Fitting a nanobody to an Actinomycetota toxin

The site on this toxin from Actinomycetota mixes hydrophobic side chains with charged and polar groups. A binder has to cover the greasy parts without stranding polar atoms that would otherwise bond to water. Every structure and effect here is computed rather than measured, resting on how a prediction model rates the interface.

The toxin sequence: MAIEWATSADKHGIDRDDALHAIENAVYVEQEFDEPRVPGHSKPWLFIGPPRTLGGPLLEVMVEIVPPRGMVVFHVMQARQKHLDRMKDQP

The starting nanobody: QLQLVESGGGLVQAGGSMRLSCAASRNTSNLNMGWHRQAPGKQRELVAKIARSYTLDADSVKGRFTISRDNTKNTVYLQMNSLKVEDTAVYYCAAFNVRELESYWGQGTQVTVSS

Modelled complex:
Amino acid sequence: MAIEWATSADKHGIDRDDALHAIENAVYVEQEFDEPRVPGHSKPWLFIGPPRTLGGPLLEVMVEIVPPRGMVVFHVMQARQKHLDRMKDQP
Amino acid sequence: QLQLVESGGGLVQAGGSMRLSCAASRNTSNLNMGWHRQAPGKQRELVAKIARSYTLDADSVKGRFTISRDNTKNTVYLQMNSLKVEDTAVYYCAAFNVRELESYWGQGTQVTVSS
């Protein structure tokens, strides 16, 4: 799996290793959860998962899928309530 | 392609215990696996999840349910203790393969807790 990082992924100061940990250990994955970030790009996926630090707050990680199995991480931050609520309301 | 088959559901008295199993058709070591449930008239909700280095239990079952995995048997378990009538639901096994970016669901097993 090839992973690329947009500069926007660093905006909230989350270590990339914590974002990778959250993807690998995701408790929630929503495919194509929002409109494309850029016209012509694929709809993004949302991962919600833990950082490496035990007891740390869940992270939200947003990626664009690059076929066949690559991704570009463009958003990482502490999970906001509006996205945590998705875990309760929908598969 | 991955197939998931749940088993172990049935009727149990409140306060009792039950173990659900989810057998996968191939190795589970690279899978994020979990249990969800759907009670009559309610939305499906996450119960417990197990990944390579993380487990999560929903608040409603914390301390009562334990998820575990035996990769030698390609099987994930949900041990349910201190069962309550509100635990009555269809329980679904789910898996996500991070390397292939694919998700899979079982067909569900009914758990009914009688008072």

Residues are numbered sequentially along each chain, not by an antibody scheme, and CDR1, CDR2 and CDR3 are the nanobody's binding loops. Each trial makes replacements in the reference, the best nanobody so far, and is compared with it.

What does Y54->R/V98->W do to the starting design? Y54 in CDR2 lies against toxin N25, V27 and P50, while V98 in CDR3 meets toxin I23 and E24.

Result: The pair is expected to hurt badly, and the variant has no reliable placement on the toxin. Arginine brings charge to a largely nonpolar patch and tryptophan adds considerable bulk, so either could be responsible.

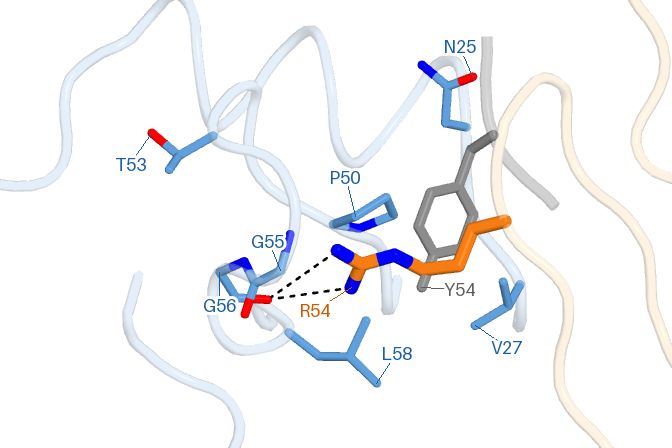
Y54->R near toxin N25, V27, P50 and L58, with the old side chain gray, the new one orange and toxin residues blue. In every panel, a dashed line is a polar contact in that particular model; the text goes by what most predictions agree on, which may be fewer bonds.

How does E100->L fare? This CDR3 glutamate only grazes toxin R69.

Result: It is expected to hurt, and the binding geometry becomes uncertain. Opposite charges attract without close packing, so leucine may forfeit a useful pull toward the toxin's arginine.

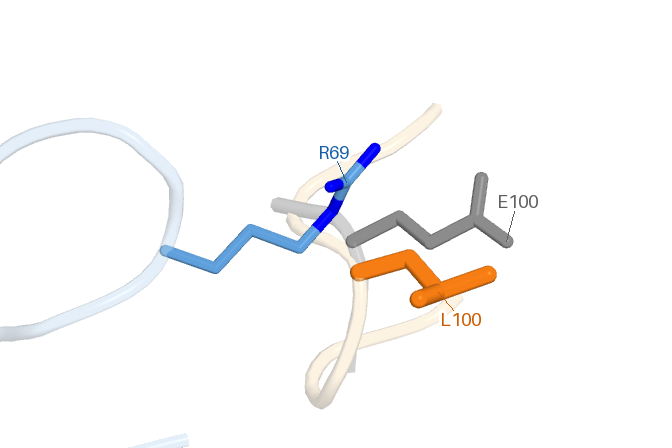
E100->L beside toxin R69.

What about E102->T, which removes a CDR3 charge that has no consistent toxin contact?

Result: This too is expected to hurt, leaving no well-defined complex. The contacts do not explain why.

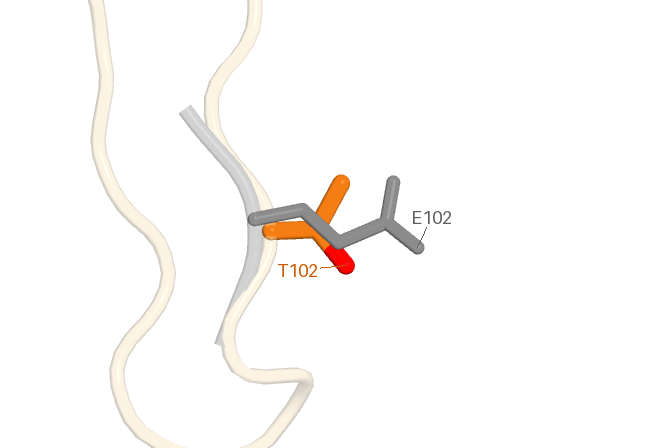
E102->T, with no toxin residue close enough to draw.

What happens with F96->Q/L101->I? In CDR3, F96 rests on toxin V29, W45 and F47, and L101 on toxin W45, I65 and R69.

Result: Together they are expected to hurt severely, and the nanobody cannot be placed with confidence. Glutamine is probably a poor substitute for a ring among aromatic neighbors, and isoleucine branches closer to the backbone than leucine, which may spoil the fit. Their effects cannot be separated.

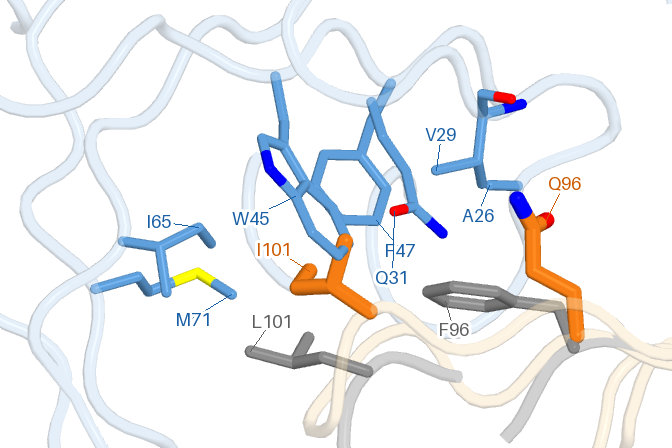
F96->Q/L101->I laid onto the reference pose, near toxin V29, W45, F47 and I65.

How does the design respond to D57->Y/S103->T? D57 in CDR2 has no lasting contact with the toxin, and S103 in CDR3 just brushes toxin Q31.

Result: The combination is expected to hurt greatly, with no dependable pose. Such sparse contacts offer no explanation, though an effect on loop shape is possible.

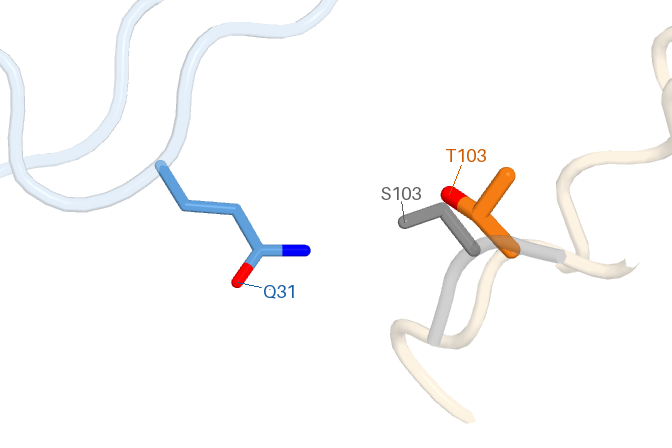
S103->T beside toxin Q31.

What comes of S53->Y/Y54->L in CDR2? S53 hydrogen-bonds to toxin H21 and N25 through its side chain, and to N25 through its backbone. Y54 covers toxin N25, V27 and P50.

Result: These replacements are expected to hurt a great deal, and no clear binding mode emerges. Tyrosine may crowd the serine's small polar niche, while leucine lacks both the ring and the hydroxyl of Y54.

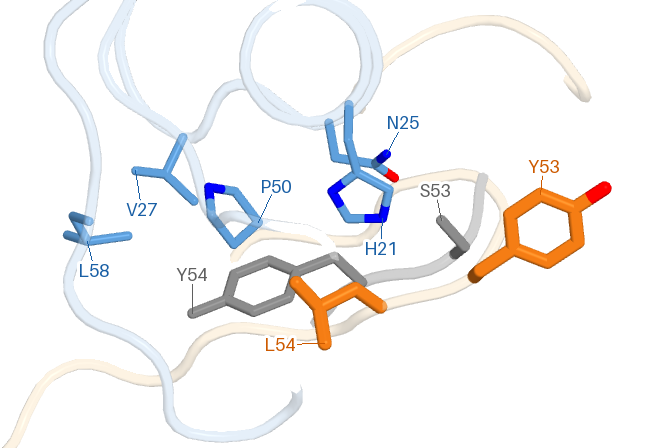
S53->Y/Y54->L laid onto the reference pose, near toxin H21, N25, V27 and P50.

And S53->Y/L56->S? This alters the same serine beside toxin H21 and N25, along with the CDR2 leucine that leans on toxin V27.

Result: Again the pair is expected to hurt badly, with the placement unresolved. The shared tyrosine at position 53 is a suspect, but it is never tested alone, and shrinking L56 may also remove hydrophobic contact.

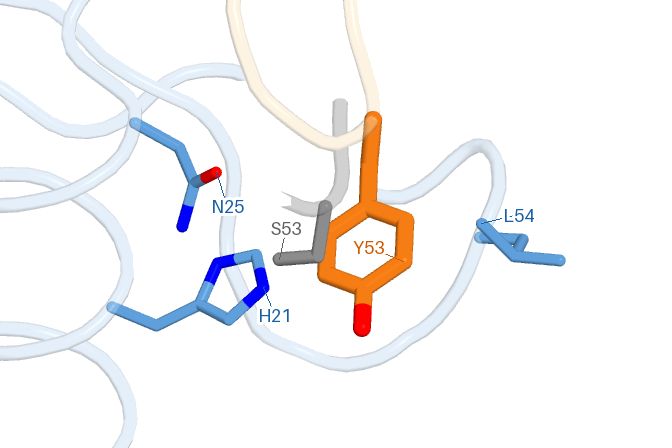
S53->Y near toxin H21, N25 and L54.

What does L56->Y/V98->L bring? Both side chains grow, one where L56 touches toxin V27, the other where V98 touches toxin I23 and E24.

Result: This pair is expected to help, and the variant becomes the reference. Y56 keeps toxin V27 and reaches M87, while L98 adds toxin M1 and F47 to the valine's contacts. Broader hydrophobic coverage is the likely reason, though neither replacement can take sole credit. The gain comes despite nanobody S53 losing its side-chain hydrogen bonds to toxin H21 and N25.

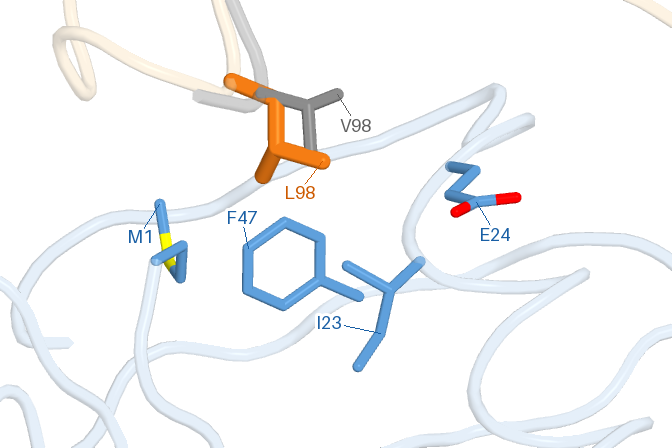
V98->L among toxin M1, I23, E24 and F47.

What follows from A51->T/S53->N in CDR2? A51 sits against toxin N25, which S53 now holds only through its backbone.

Result: The change is expected to help, and both replacements are carried forward. T51 stays against toxin N25 and adds a hydrogen bond to it, while N53 preserves the backbone bond. Nearby, nanobody Y54 trades contact with toxin N25 for L58. Giving the toxin's amide a polar partner plausibly matters, although T51 is not tested alone.

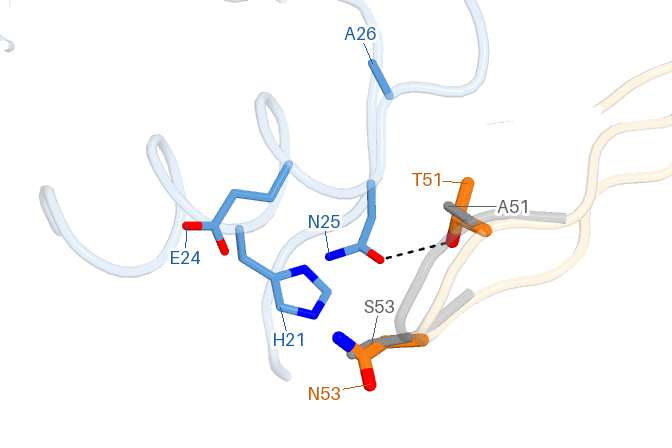
A51->T/S53->N near toxin H21, E24, N25 and A26.

What is the effect of Y54->F? It removes only the hydroxyl from a ring that now lies on toxin V27, P50 and L58.

Result: Small as it is, the replacement is expected to hurt severely. F54 retains toxin V27 and P50 but loses L58. Hydrogen bonds also vanish between nanobody N32 and the backbone of toxin A26, and between the N53 backbone and toxin N25. The hydroxyl may help seat the ring and the surrounding loops, though it has no identified bonding partner on the toxin.

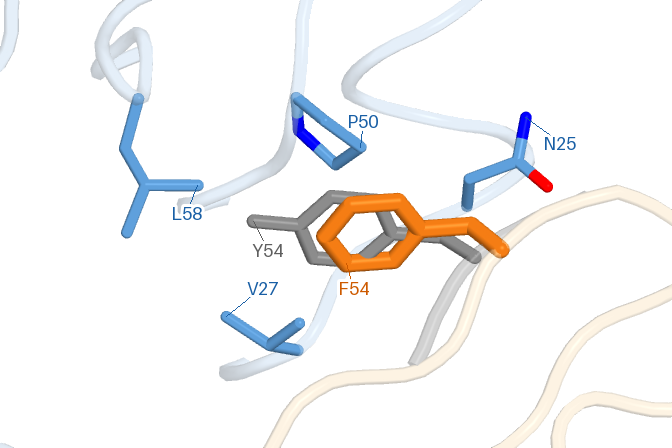
Y54->F near toxin N25, V27, P50 and L58.

How does T51->E/L98->T compare? T51 hydrogen-bonds to toxin N25, and L98 nestles among toxin M1, I23, E24 and F47.

Result: It is expected to hurt greatly, and the model settles on no convincing complex. Glutamate may be too long for its spot or repelled by toxin E24, and threonine is probably too short and polar to fill the leucine's place.

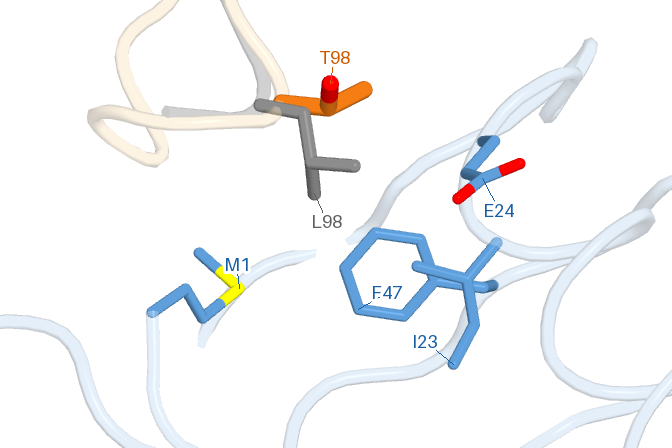
L98->T laid onto the reference pose, near toxin M1, I23, E24 and F47.

What does reversing a CDR3 charge with R99->E do? In the reference, the backbone of R99 hydrogen-bonds to toxin R69.

Result: The reversal is expected to help, so E99 joins the reference. It loses that bond and only skims toxin M1 and R69. Elsewhere, nanobody framework residues H36 and R44 gain hydrogen bonds to toxin Q90, the latter backbone to backbone. Relieving repulsion between nanobody R99 and toxin R69 may let the whole nanobody settle more favorably.

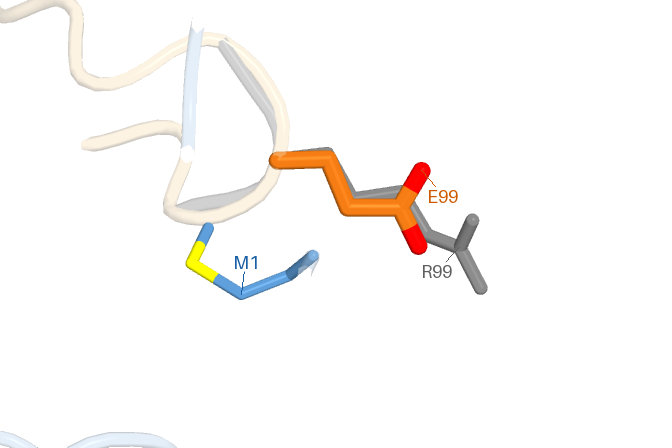
R99->E beside toxin M1.

How does Y54->F behave with E99 in place? The tyrosine still contacts toxin V27, P50 and L58.

Result: It is again expected to hurt, though less than before. F54 keeps toxin V27 and P50 and lets go of L58, and this time the framework bonds to toxin Q90 disappear. The repeat suggests that the hydroxyl influences how the wider interface sits.

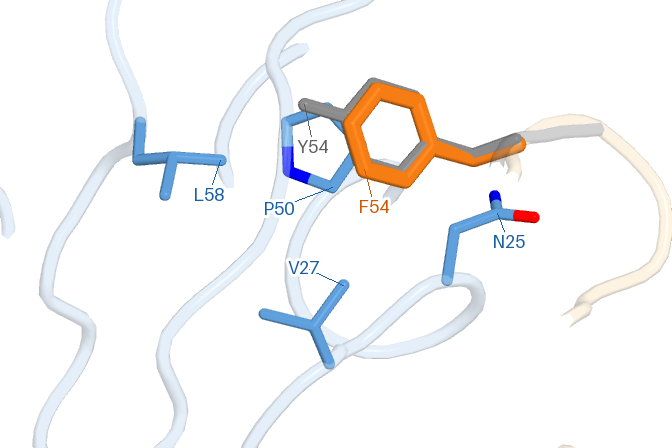
Y54->F with toxin N25, V27, P50 and L58.

What about S29->A/S103->T? S29 in CDR1 has no regular toxin partner, and S103 lightly touches toxin Q31.

Result: The pair is expected to make little difference, and the reference stays as it is. A29 remains out of contact and T103 still grazes toxin Q31. Nanobody Q43 gains a hydrogen bond to the backbone of toxin Q90, and N53 closes against toxin N25, without evident benefit. This points toward D57->Y as the problem in D57->Y/S103->T, although the reference has since changed.

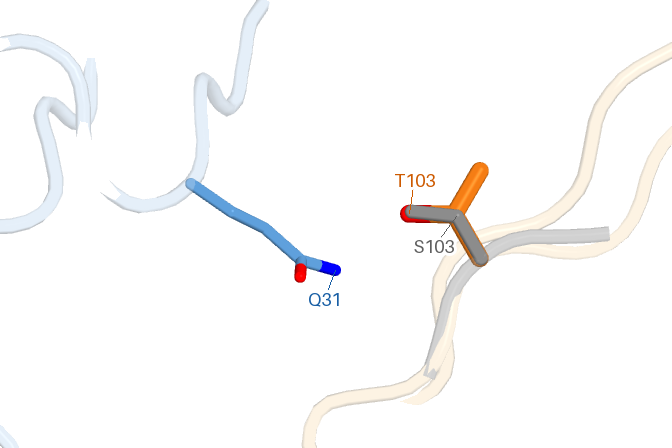
S103->T next to toxin Q31.

How does N32->M/Y54->W turn out? N32 in CDR1 hydrogen-bonds to the backbone of toxin E24 and A26, and Y54 spans toxin V27, P50 and L58.

Result: The two are expected to hurt badly, leaving the nanobody without a trustworthy position. Methionine cannot reproduce the asparagine's hydrogen bonds, and tryptophan may be too large for the tyrosine's place. Either or both could account for the loss.

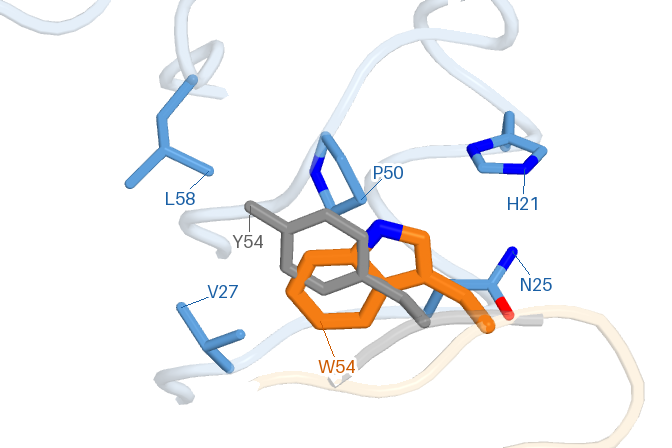
Y54->W near toxin N25, V27, P50 and L58.

Where does S29->A/E100->L lead? S29 stays largely clear of the toxin, and E100 sits at the fringe of toxin R69.

Result: This combination is expected to hurt. Neither new side chain holds a toxin contact. Since E100->L is also unfavorable alone, the lost negative charge near toxin R69 is the likelier cause.

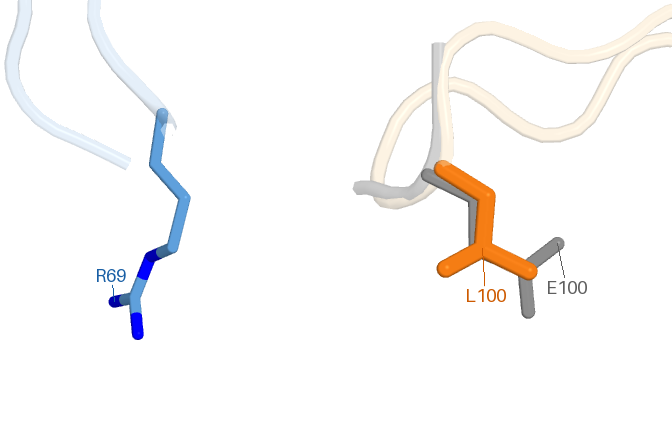
E100->L next to toxin R69.

What does N32->K/N53->S do? N32 bonds to the backbone of toxin E24 and A26, while N53, here returned to the original serine, uses its own backbone to bond to toxin N25.

Result: The pair is expected to hurt severely, and the complex is poorly defined. Serine at position 53 is compatible with earlier references, so suspicion falls on lysine, which is probably too long to make the asparagine's backbone bonds. Its effect is not isolated, however.

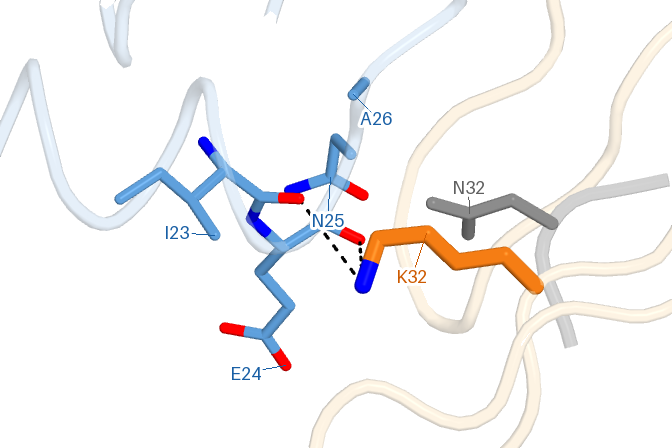
N32->K near toxin I23, E24, N25 and A26.

The best design overall carries A51->T/S53->N/L56->Y/V98->L/R99->E. Its interface is modelled with confidence and predicted to be far better than that of the starting nanobody.

The final nanobody: QLQLVESGGGLVQAGGSMRLSCAASRNTSNLNMGWHRQAPGKQRELVAKITRNYTYDADSVKGRFTISRDNTKNTVYLQMNSLKVEDTAVYYCAAFNLEELESYWGQGTQVTVSS

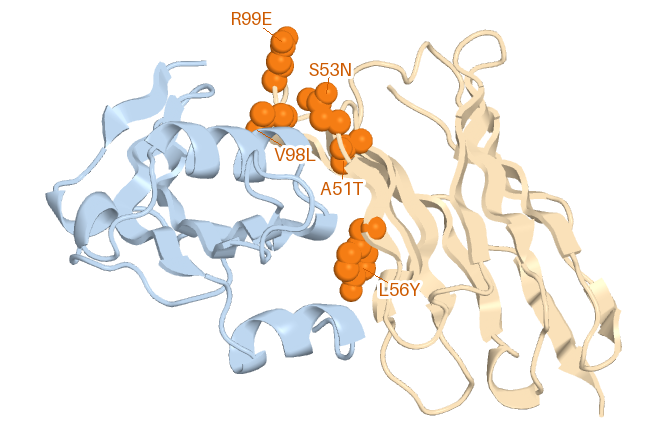
The final complex, with the toxin pale blue, the nanobody pale orange and the side chains that differ from the start as orange spheres.

Against this toxin, the predictions favor well-fitted hydrophobic side chains in CDR3: F96 over toxin V29, W45 and F47, L101 against toxin W45 and I65, and L98 reaching toxin M1, I23 and F47. In CDR2 they favor tyrosines at 54 and 56 around toxin V27. At position 54, even phenylalanine falls short.

Along toxin E24, N25 and A26, the preference is for compact polar residues, with nanobody N32 bonding to the toxin backbone and both T51 and the N53 backbone bonding to N25. Near toxin R69, glutamate is favored at nanobody positions 99 and 100 despite minimal contact. The nanobody framework extends the modelled interface along toxin M87 to Q90.

The predictions argue against removing the Y54 hydroxyl or the charges of E100 and E102. Less certainly, because these replacements come in pairs, they discourage bulky rings at 53, 57 and 98, polar side chains at 96 and 98, and long ones at 32 and 51.